# Designing a minibinder for CbiX

The target is the cobalamin biosynthesis protein CbiX, or possibly one domain of it. Its binding site spans two helical stretches and the neighboring loops, mixing nonpolar patches with acidic side chains. The binder is an 88-residue miniprotein.

Target sequence: MAGRALVLFAHGARDARWREPFDRLRERLAAQQPDVDTRLAFLELMAPDLPGTIADLAANGTQSITIVPVFFGQGGHLRRDLPALVAQCTQAHPALSIRCADAVGEDDAVLDAIAGYCVRQLG

Starting binder: MKKKVKKLLKAIKEIYKSMSKEEKEYGLSQIEYILEKLKKYKNSEKKFRYLIAYLKTSYNFYKNNGGDSRYPNPAITARIYERYKKLQ

Structure prediction before any mutation:
Amino acid sequence: MAGRALVLFAHGARDARWREPFDRLRERLAAQQPDVDTRLAFLELMAPDLPGTIADLAANGTQSITIVPVFFGQGGHLRRDLPALVAQCTQAHPALSIRCADAVGEDDAVLDAIAGYCVRQLG
Amino acid sequence: MKKKVKKLLKAIKEIYKSMSKEEKEYGLSQIEYILEKLKKYKNSEKKFRYLIAYLKTSYNFYKNNGGDSRYPNPAITARIYERYKKLQ
């Protein structure tokens, strides 16, 4: 079966509990898109990493991967390093269709949802 | 195939032993992840090739970033791949 995967890509942290909100996001996506293999991968400090996740998906027959960086803001080295990492993964798996979306913090609808939450805290 | 699996396992063990206490704190999960994949894939030549491709991808990323210490898990993975290649 031709498989689609969505990889939520997050920074990672030393505290293992840091991933808990991302796990909740993955679960919501998996429920909404049961035919899509939804994964969570990390830049560092936590497993799995992005290259390992992509290799695992490829080994299991995935044909199309969309990477969604779950970042609000990012430093200059990440702006260079994420495209470089994705390019290395694409080169390693020429039969895969790999696409990296803009980070969630760049999306207006996401910003609207966050702003709505903030307004609700005013009372 | 068993020969390559043994060489990769040896490489993993050697790199782990060479890690400082500090490196082990942040790198243990990476070691465990790679060992889990090796266990899963050791009996399929096709899947083992994907594991090697993963290690090589991380190695290339690390090399392209000049060995930047900001990415310690890719650095650990890159050391494993390099050692594995030397054992070939």

All structures and binding changes here come from computer prediction, not measurement. Each design is compared with the current lead, initially the starting binder.

## Helices 2 and 3 and the adjoining loop

Problem: What does Y54V do in the binder's helix 3?

Solution: Y54V ranks far worse. Tyr54 lies against the target's Asp49, Pro51 and Gly52 and hydrogen-bonds to Asp49. With valine, no reliable binding arrangement emerges. Its short, branched side chain probably cannot cover the same surface.

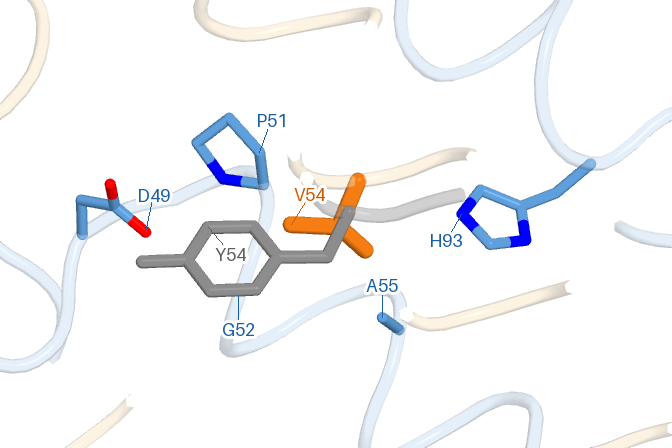
Y54V beside the target's Asp49, Pro51 and Gly52, with the old side chain gray, the new one orange and target residues blue. These views use one predicted model apiece and draw its polar contacts as dashes; the text goes by what most predictions agree on, which may be fewer bonds.

Problem: How does Y26L, in helix 2, fare?

Solution: With Y26L the modelled interaction gets stronger, and this design becomes the current lead. Leucine rests against the target's Arg14, as tyrosine did. Elsewhere, the binder's Arg70 gains a salt bridge to the target's Asp81, and its Tyr71 reaches the target's Glu44. The benefit may therefore be indirect.

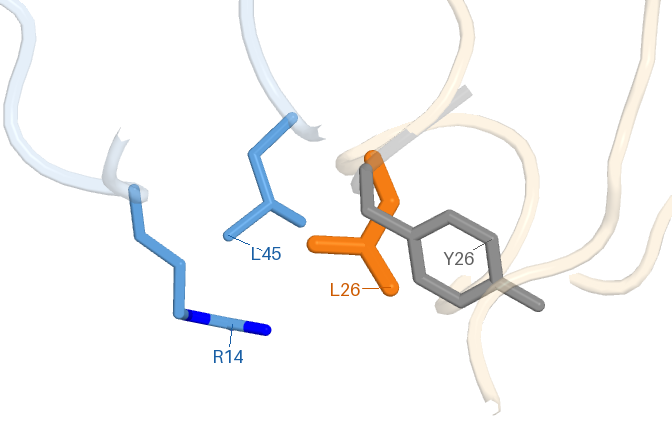
Y26L near the target's Arg14 and Leu45.

Problem: What follows from Y71M in the loop after helix 3?

Solution: Y71M lowers predicted affinity. Tyr71 contacts the target's Leu43, Glu44, His77 and Asp81, hydrogen-bonding to Asp81. Methionine keeps Leu43 and Asp81 and reaches the target's Phe9, Leu82 and Leu85, but loses Glu44, His77 and the hydrogen bond. Extra nonpolar contact apparently cannot replace a ring with a polar tip.

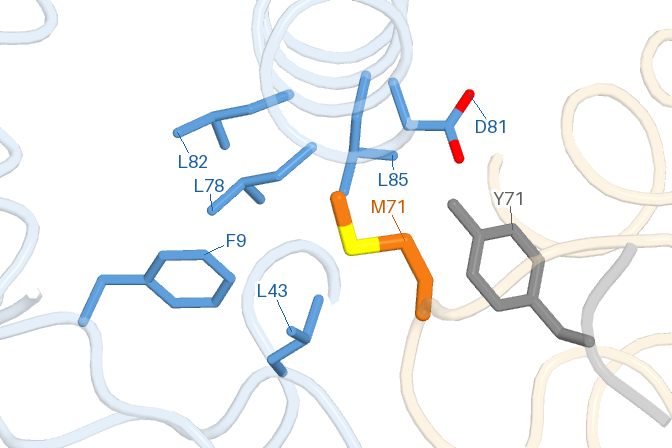
Y71M near the target's Phe9, Leu43, Asp81 and Leu85, with the old binder laid onto the new pose.

Problem: What is the effect of T57Y in helix 3?

Solution: T57Y is predicted to destabilize the complex greatly. Thr57 nestles against the target's Pro51, Gln88 and Cys89, whereas the tyrosine design has no dependable docking position. The ring is probably too bulky here.

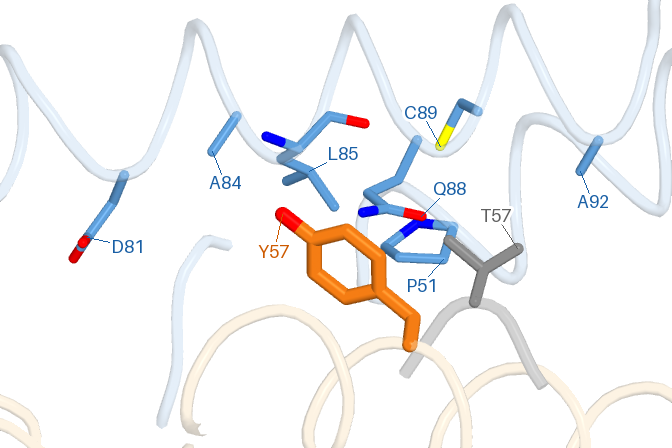
T57Y near the target's Pro51, Gln88 and Cys89.

Problem: Y33F removes a hydroxyl from helix 2. What happens?

Solution: Y33F ranks worse. Tyr33 covers the target's Ala47, Pro48 and Gly52 and hydrogen-bonds to the Gly52 backbone. Phenylalanine keeps Pro48 and Gly52 but loses the bond and Ala47, suggesting that the hydroxyl helps seat the ring.

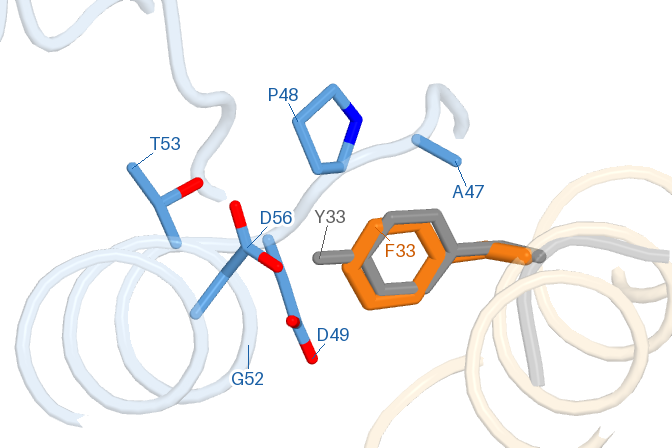
Y33F beside the target's Ala47, Pro48 and Gly52.

## Helix 4 and its neighboring helices

Problem: How does the complex respond to P74Y in helix 4?

Solution: P74Y raises predicted affinity and joins Y26L in the current lead. Pro74 has no consistent partner on the target, while tyrosine reaches the target's Pro51 and Leu85. Covering this nonpolar patch plausibly explains the gain, though the binder's Lys40 also picks up a salt bridge to the target's Asp56.

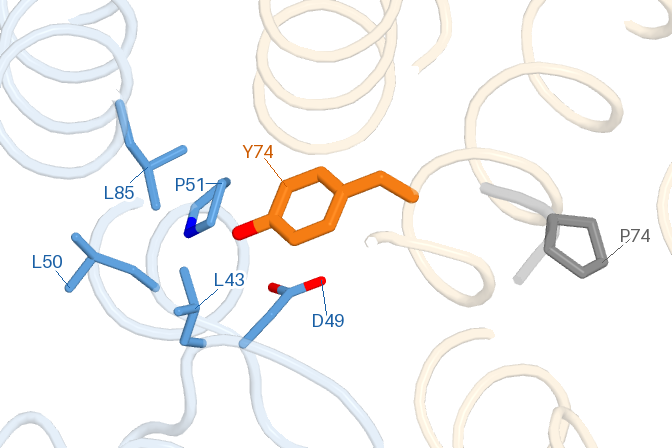
P74Y near the target's Leu43, Pro51 and Leu85, with the old binder laid onto the new pose.

Problem: What does Y54S do in helix 3?

Solution: Under Y54S the modelled interaction gets weaker. Serine touches only the target's Pro51, giving up tyrosine's contacts with Asp49 and Gly52, including the hydrogen bond to Asp49. The binder's Lys40 salt bridge also disappears. A hydroxyl on so short a side chain seems a poor substitute.

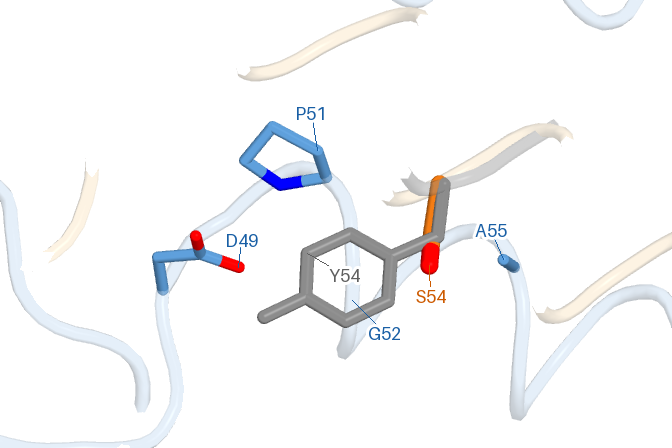
Y54S beside the target's Asp49, Pro51 and Gly52.

Problem: Next door, how does A53T fare?

Solution: The predicted effect of A53T is positive, and it is carried into the current lead. Ala53 only grazes the target's His93. Threonine settles against the target's Ala92, which the binder's Thr57 now reaches too. Modest added bulk seems to close a gap, outweighing the loss of the Lys40 salt bridge and a new like-charge approach between the binder's Arg70 and the target's Arg80.

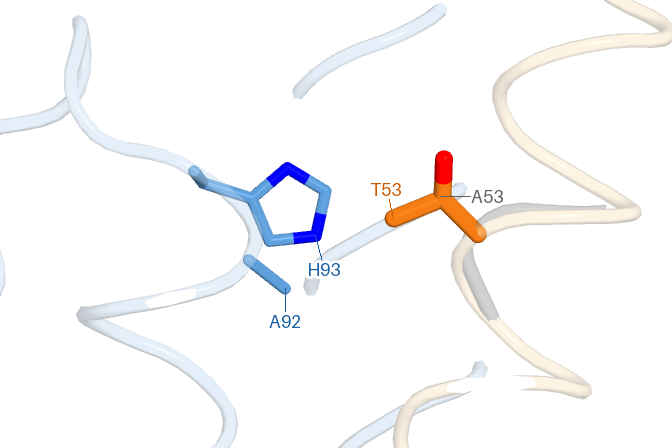
A53T beside the target's Ala92 and His93.

Problem: What comes of I34T in helix 2?

Solution: I34T ranks far worse. Neither side chain holds a lasting contact with the target, yet the binder's Gln30 and Tyr54 lose contacts with the target's Asp49, and its Pro72 leaves Glu44. Isoleucine may support the binder's own fold in a way that smaller, more polar threonine cannot.

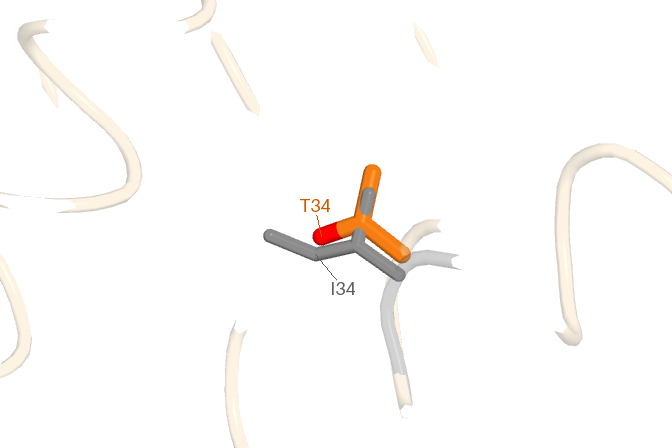
I34T, with no target residue close enough to be drawn.

## The far end of helix 3

Problem: What does N65Q change?

Solution: N65Q leaves predicted affinity about the same, so the current lead stands. Asparagine and the longer glutamine both merely skim the target's Asp81 and Ala84.

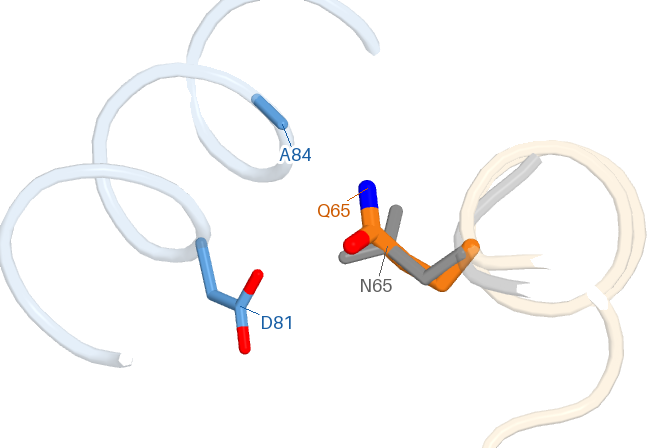
N65Q near the target's Asp81 and Ala84.

Problem: And N64V, one position earlier?

Solution: The predicted effect of N64V is essentially neutral, and the edit is not kept. Polar asparagine and nonpolar valine each just brush the target's Gln88, probably too lightly for their chemistry to matter.

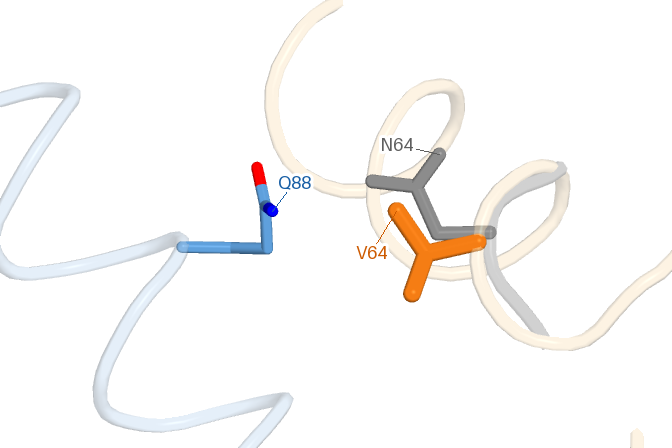
N64V near the target's Gln88.

## Along helix 3 and into the loop

Problem: How does Y54S fare with Thr53 now beside it?

Solution: Y54S is again predicted to destabilize the complex. Serine retains the target's Pro51 but loses Asp49 and Gly52. In the current lead, Tyr54 shows no hydrogen bond to Asp49, so the ring's coverage itself appears to matter.

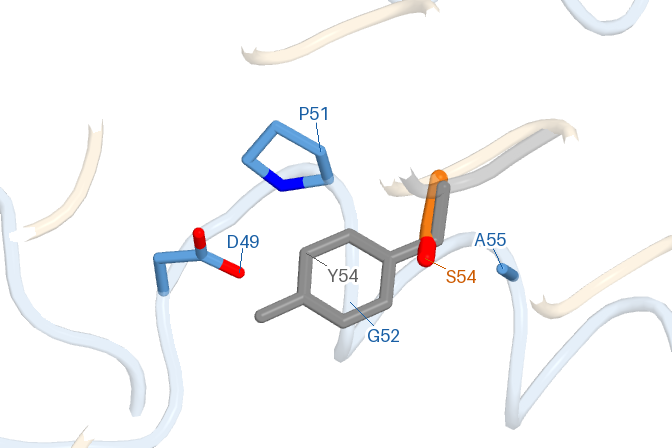
Y54S near the target's Asp49, Pro51 and Gly52.

Problem: What does T57F do?

Solution: T57F makes the modelled interaction much weaker. Phenylalanine keeps threonine's contacts with the target's Pro51, Gln88 and Cys89 and trades Ala92 for Leu85. Meanwhile, the binder's Tyr74 loses a hydrogen bond to the target's Leu43 backbone. As with tyrosine, a large ring probably crowds this spot and displaces its neighbors.

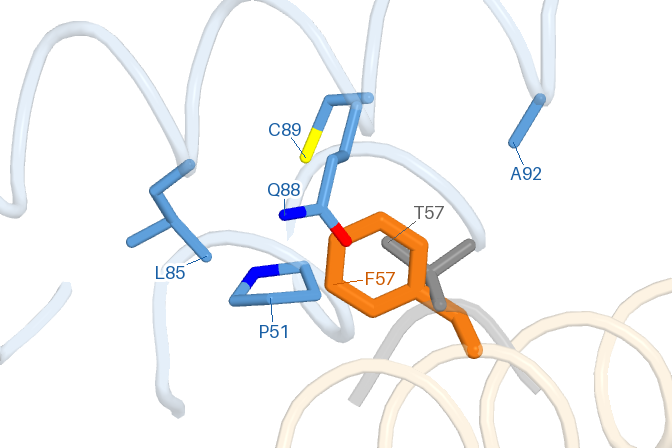
T57F among the target's Pro51, Leu85, Gln88, Cys89 and Ala92.

Problem: What is the effect of K47L, early in helix 3?

Solution: K47L ranks about level with the current lead and is not adopted. Lysine leans on the target's Ala59, which leucine scarcely reaches. Hydrogen bonds shift elsewhere with no net predicted effect, so this contact seems dispensable.

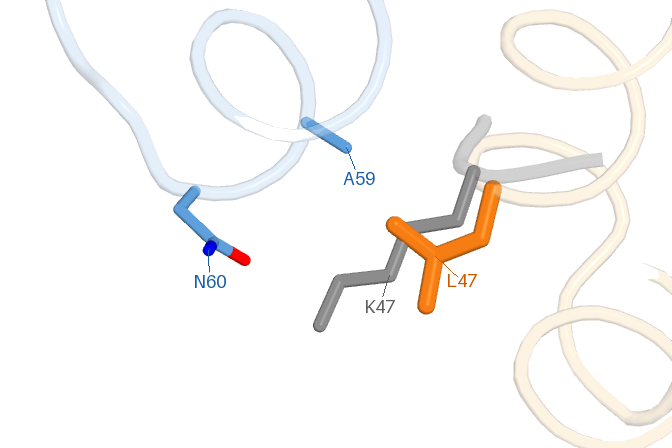
K47L near the target's Ala59 and Asn60.

Problem: What happens with Y54R?

Solution: The predicted effect of Y54R is strongly negative. Tyrosine's contacts with the target's Asp49, Pro51 and Gly52 give way to an uncertain binding arrangement. Arginine could in principle pair with Asp49, but like valine and serine it lacks the aromatic ring this shallow surface seems to favor.

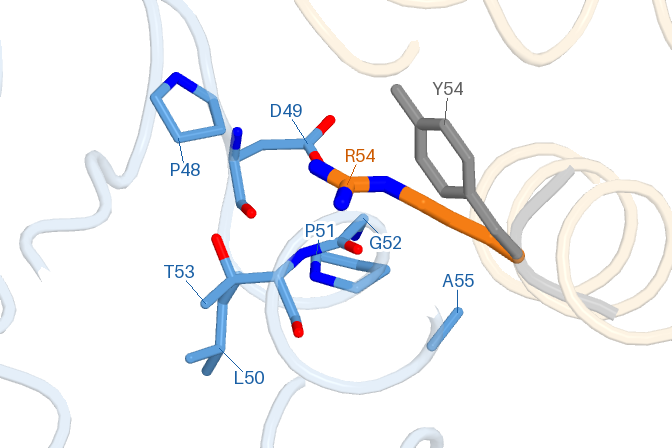
Y54R near the target's Asp49, Pro51 and Gly52, with the variant laid onto the earlier design's pose.

Problem: How does Y50I, also in helix 3, compare?

Solution: Y50I leaves the modelled interaction about unchanged, and the current lead stays. Tyr50 meets the target's Ala58, Ala59 and His93, while isoleucine meets Ala55 and Ala59. This alanine-rich patch apparently accepts either shape.

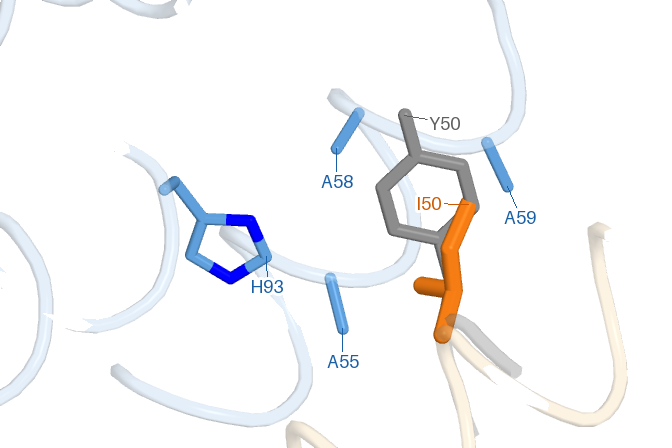
Y50I near the target's Ala55, Ala58, Ala59 and His93.

Problem: What does Y71V do in the loop?

Solution: Predicted affinity is far lower with Y71V. Valine sustains none of tyrosine's contacts with the target's Leu43, Glu44 and Asp81, and the binder's Asn73 loses its backbone hydrogen bond to Glu44. Together with the milder setback from methionine, this suggests that both reach and hydrogen bonding count here.

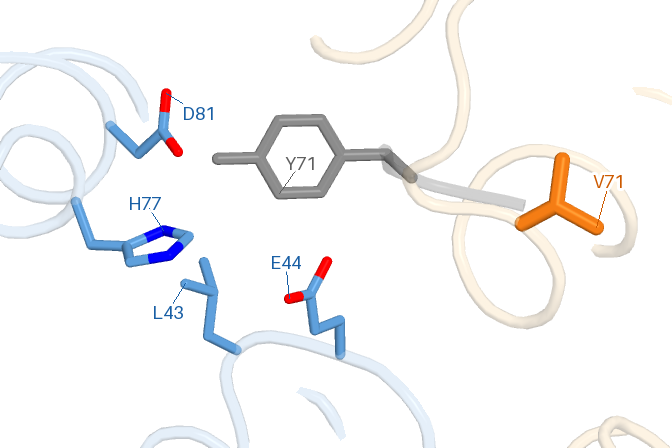
Y71V near the target's Leu43, Glu44, His77 and Asp81.

## The whole interface

The best design combines Y26L, P74Y and A53T. It ranks far better than the starting binder, and its interface is predicted with confidence.

Final binder: MKKKVKKLLKAIKEIYKSMSKEEKELGLSQIEYILEKLKKYKNSEKKFRYLITYLKTSYNFYKNNGGDSRYPNYAITARIYERYKKLQ

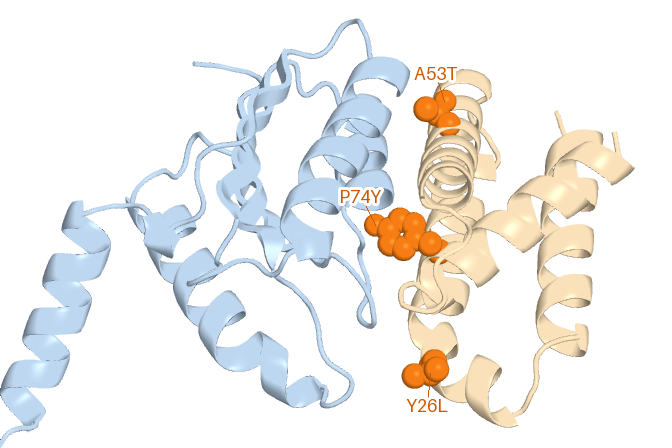
The final complex, with the target pale blue, the binder pale orange and side chains that differ from the start as orange spheres.

The predictions favor tyrosines at four binder positions. Tyr54 covers the target's Asp49, Pro51 and Gly52, and Tyr74 covers Pro51 and Leu85. Tyr33 and Tyr71 pair their rings with hydrogen bonds to the target's Gly52 backbone and Asp81, respectively.

Near the target's Ala92, compact threonines are favored at binder positions 53 and 57. Leucine is preferred to tyrosine at 26, perhaps indirectly. The binder's Lys37 and Arg70 form salt bridges with the target's Asp56 and Asp81, and its Phe61 lies against Leu85, though no edit tests these residues. Binder positions 47, 50, 64 and 65 tolerate the edits tried.

The predictions argue against aromatic bulk at binder position 57, removing the ring at 54 or 71, dropping the hydroxyl at 33, and replacing Ile34 with a smaller polar residue, even though it makes no lasting contact with the target.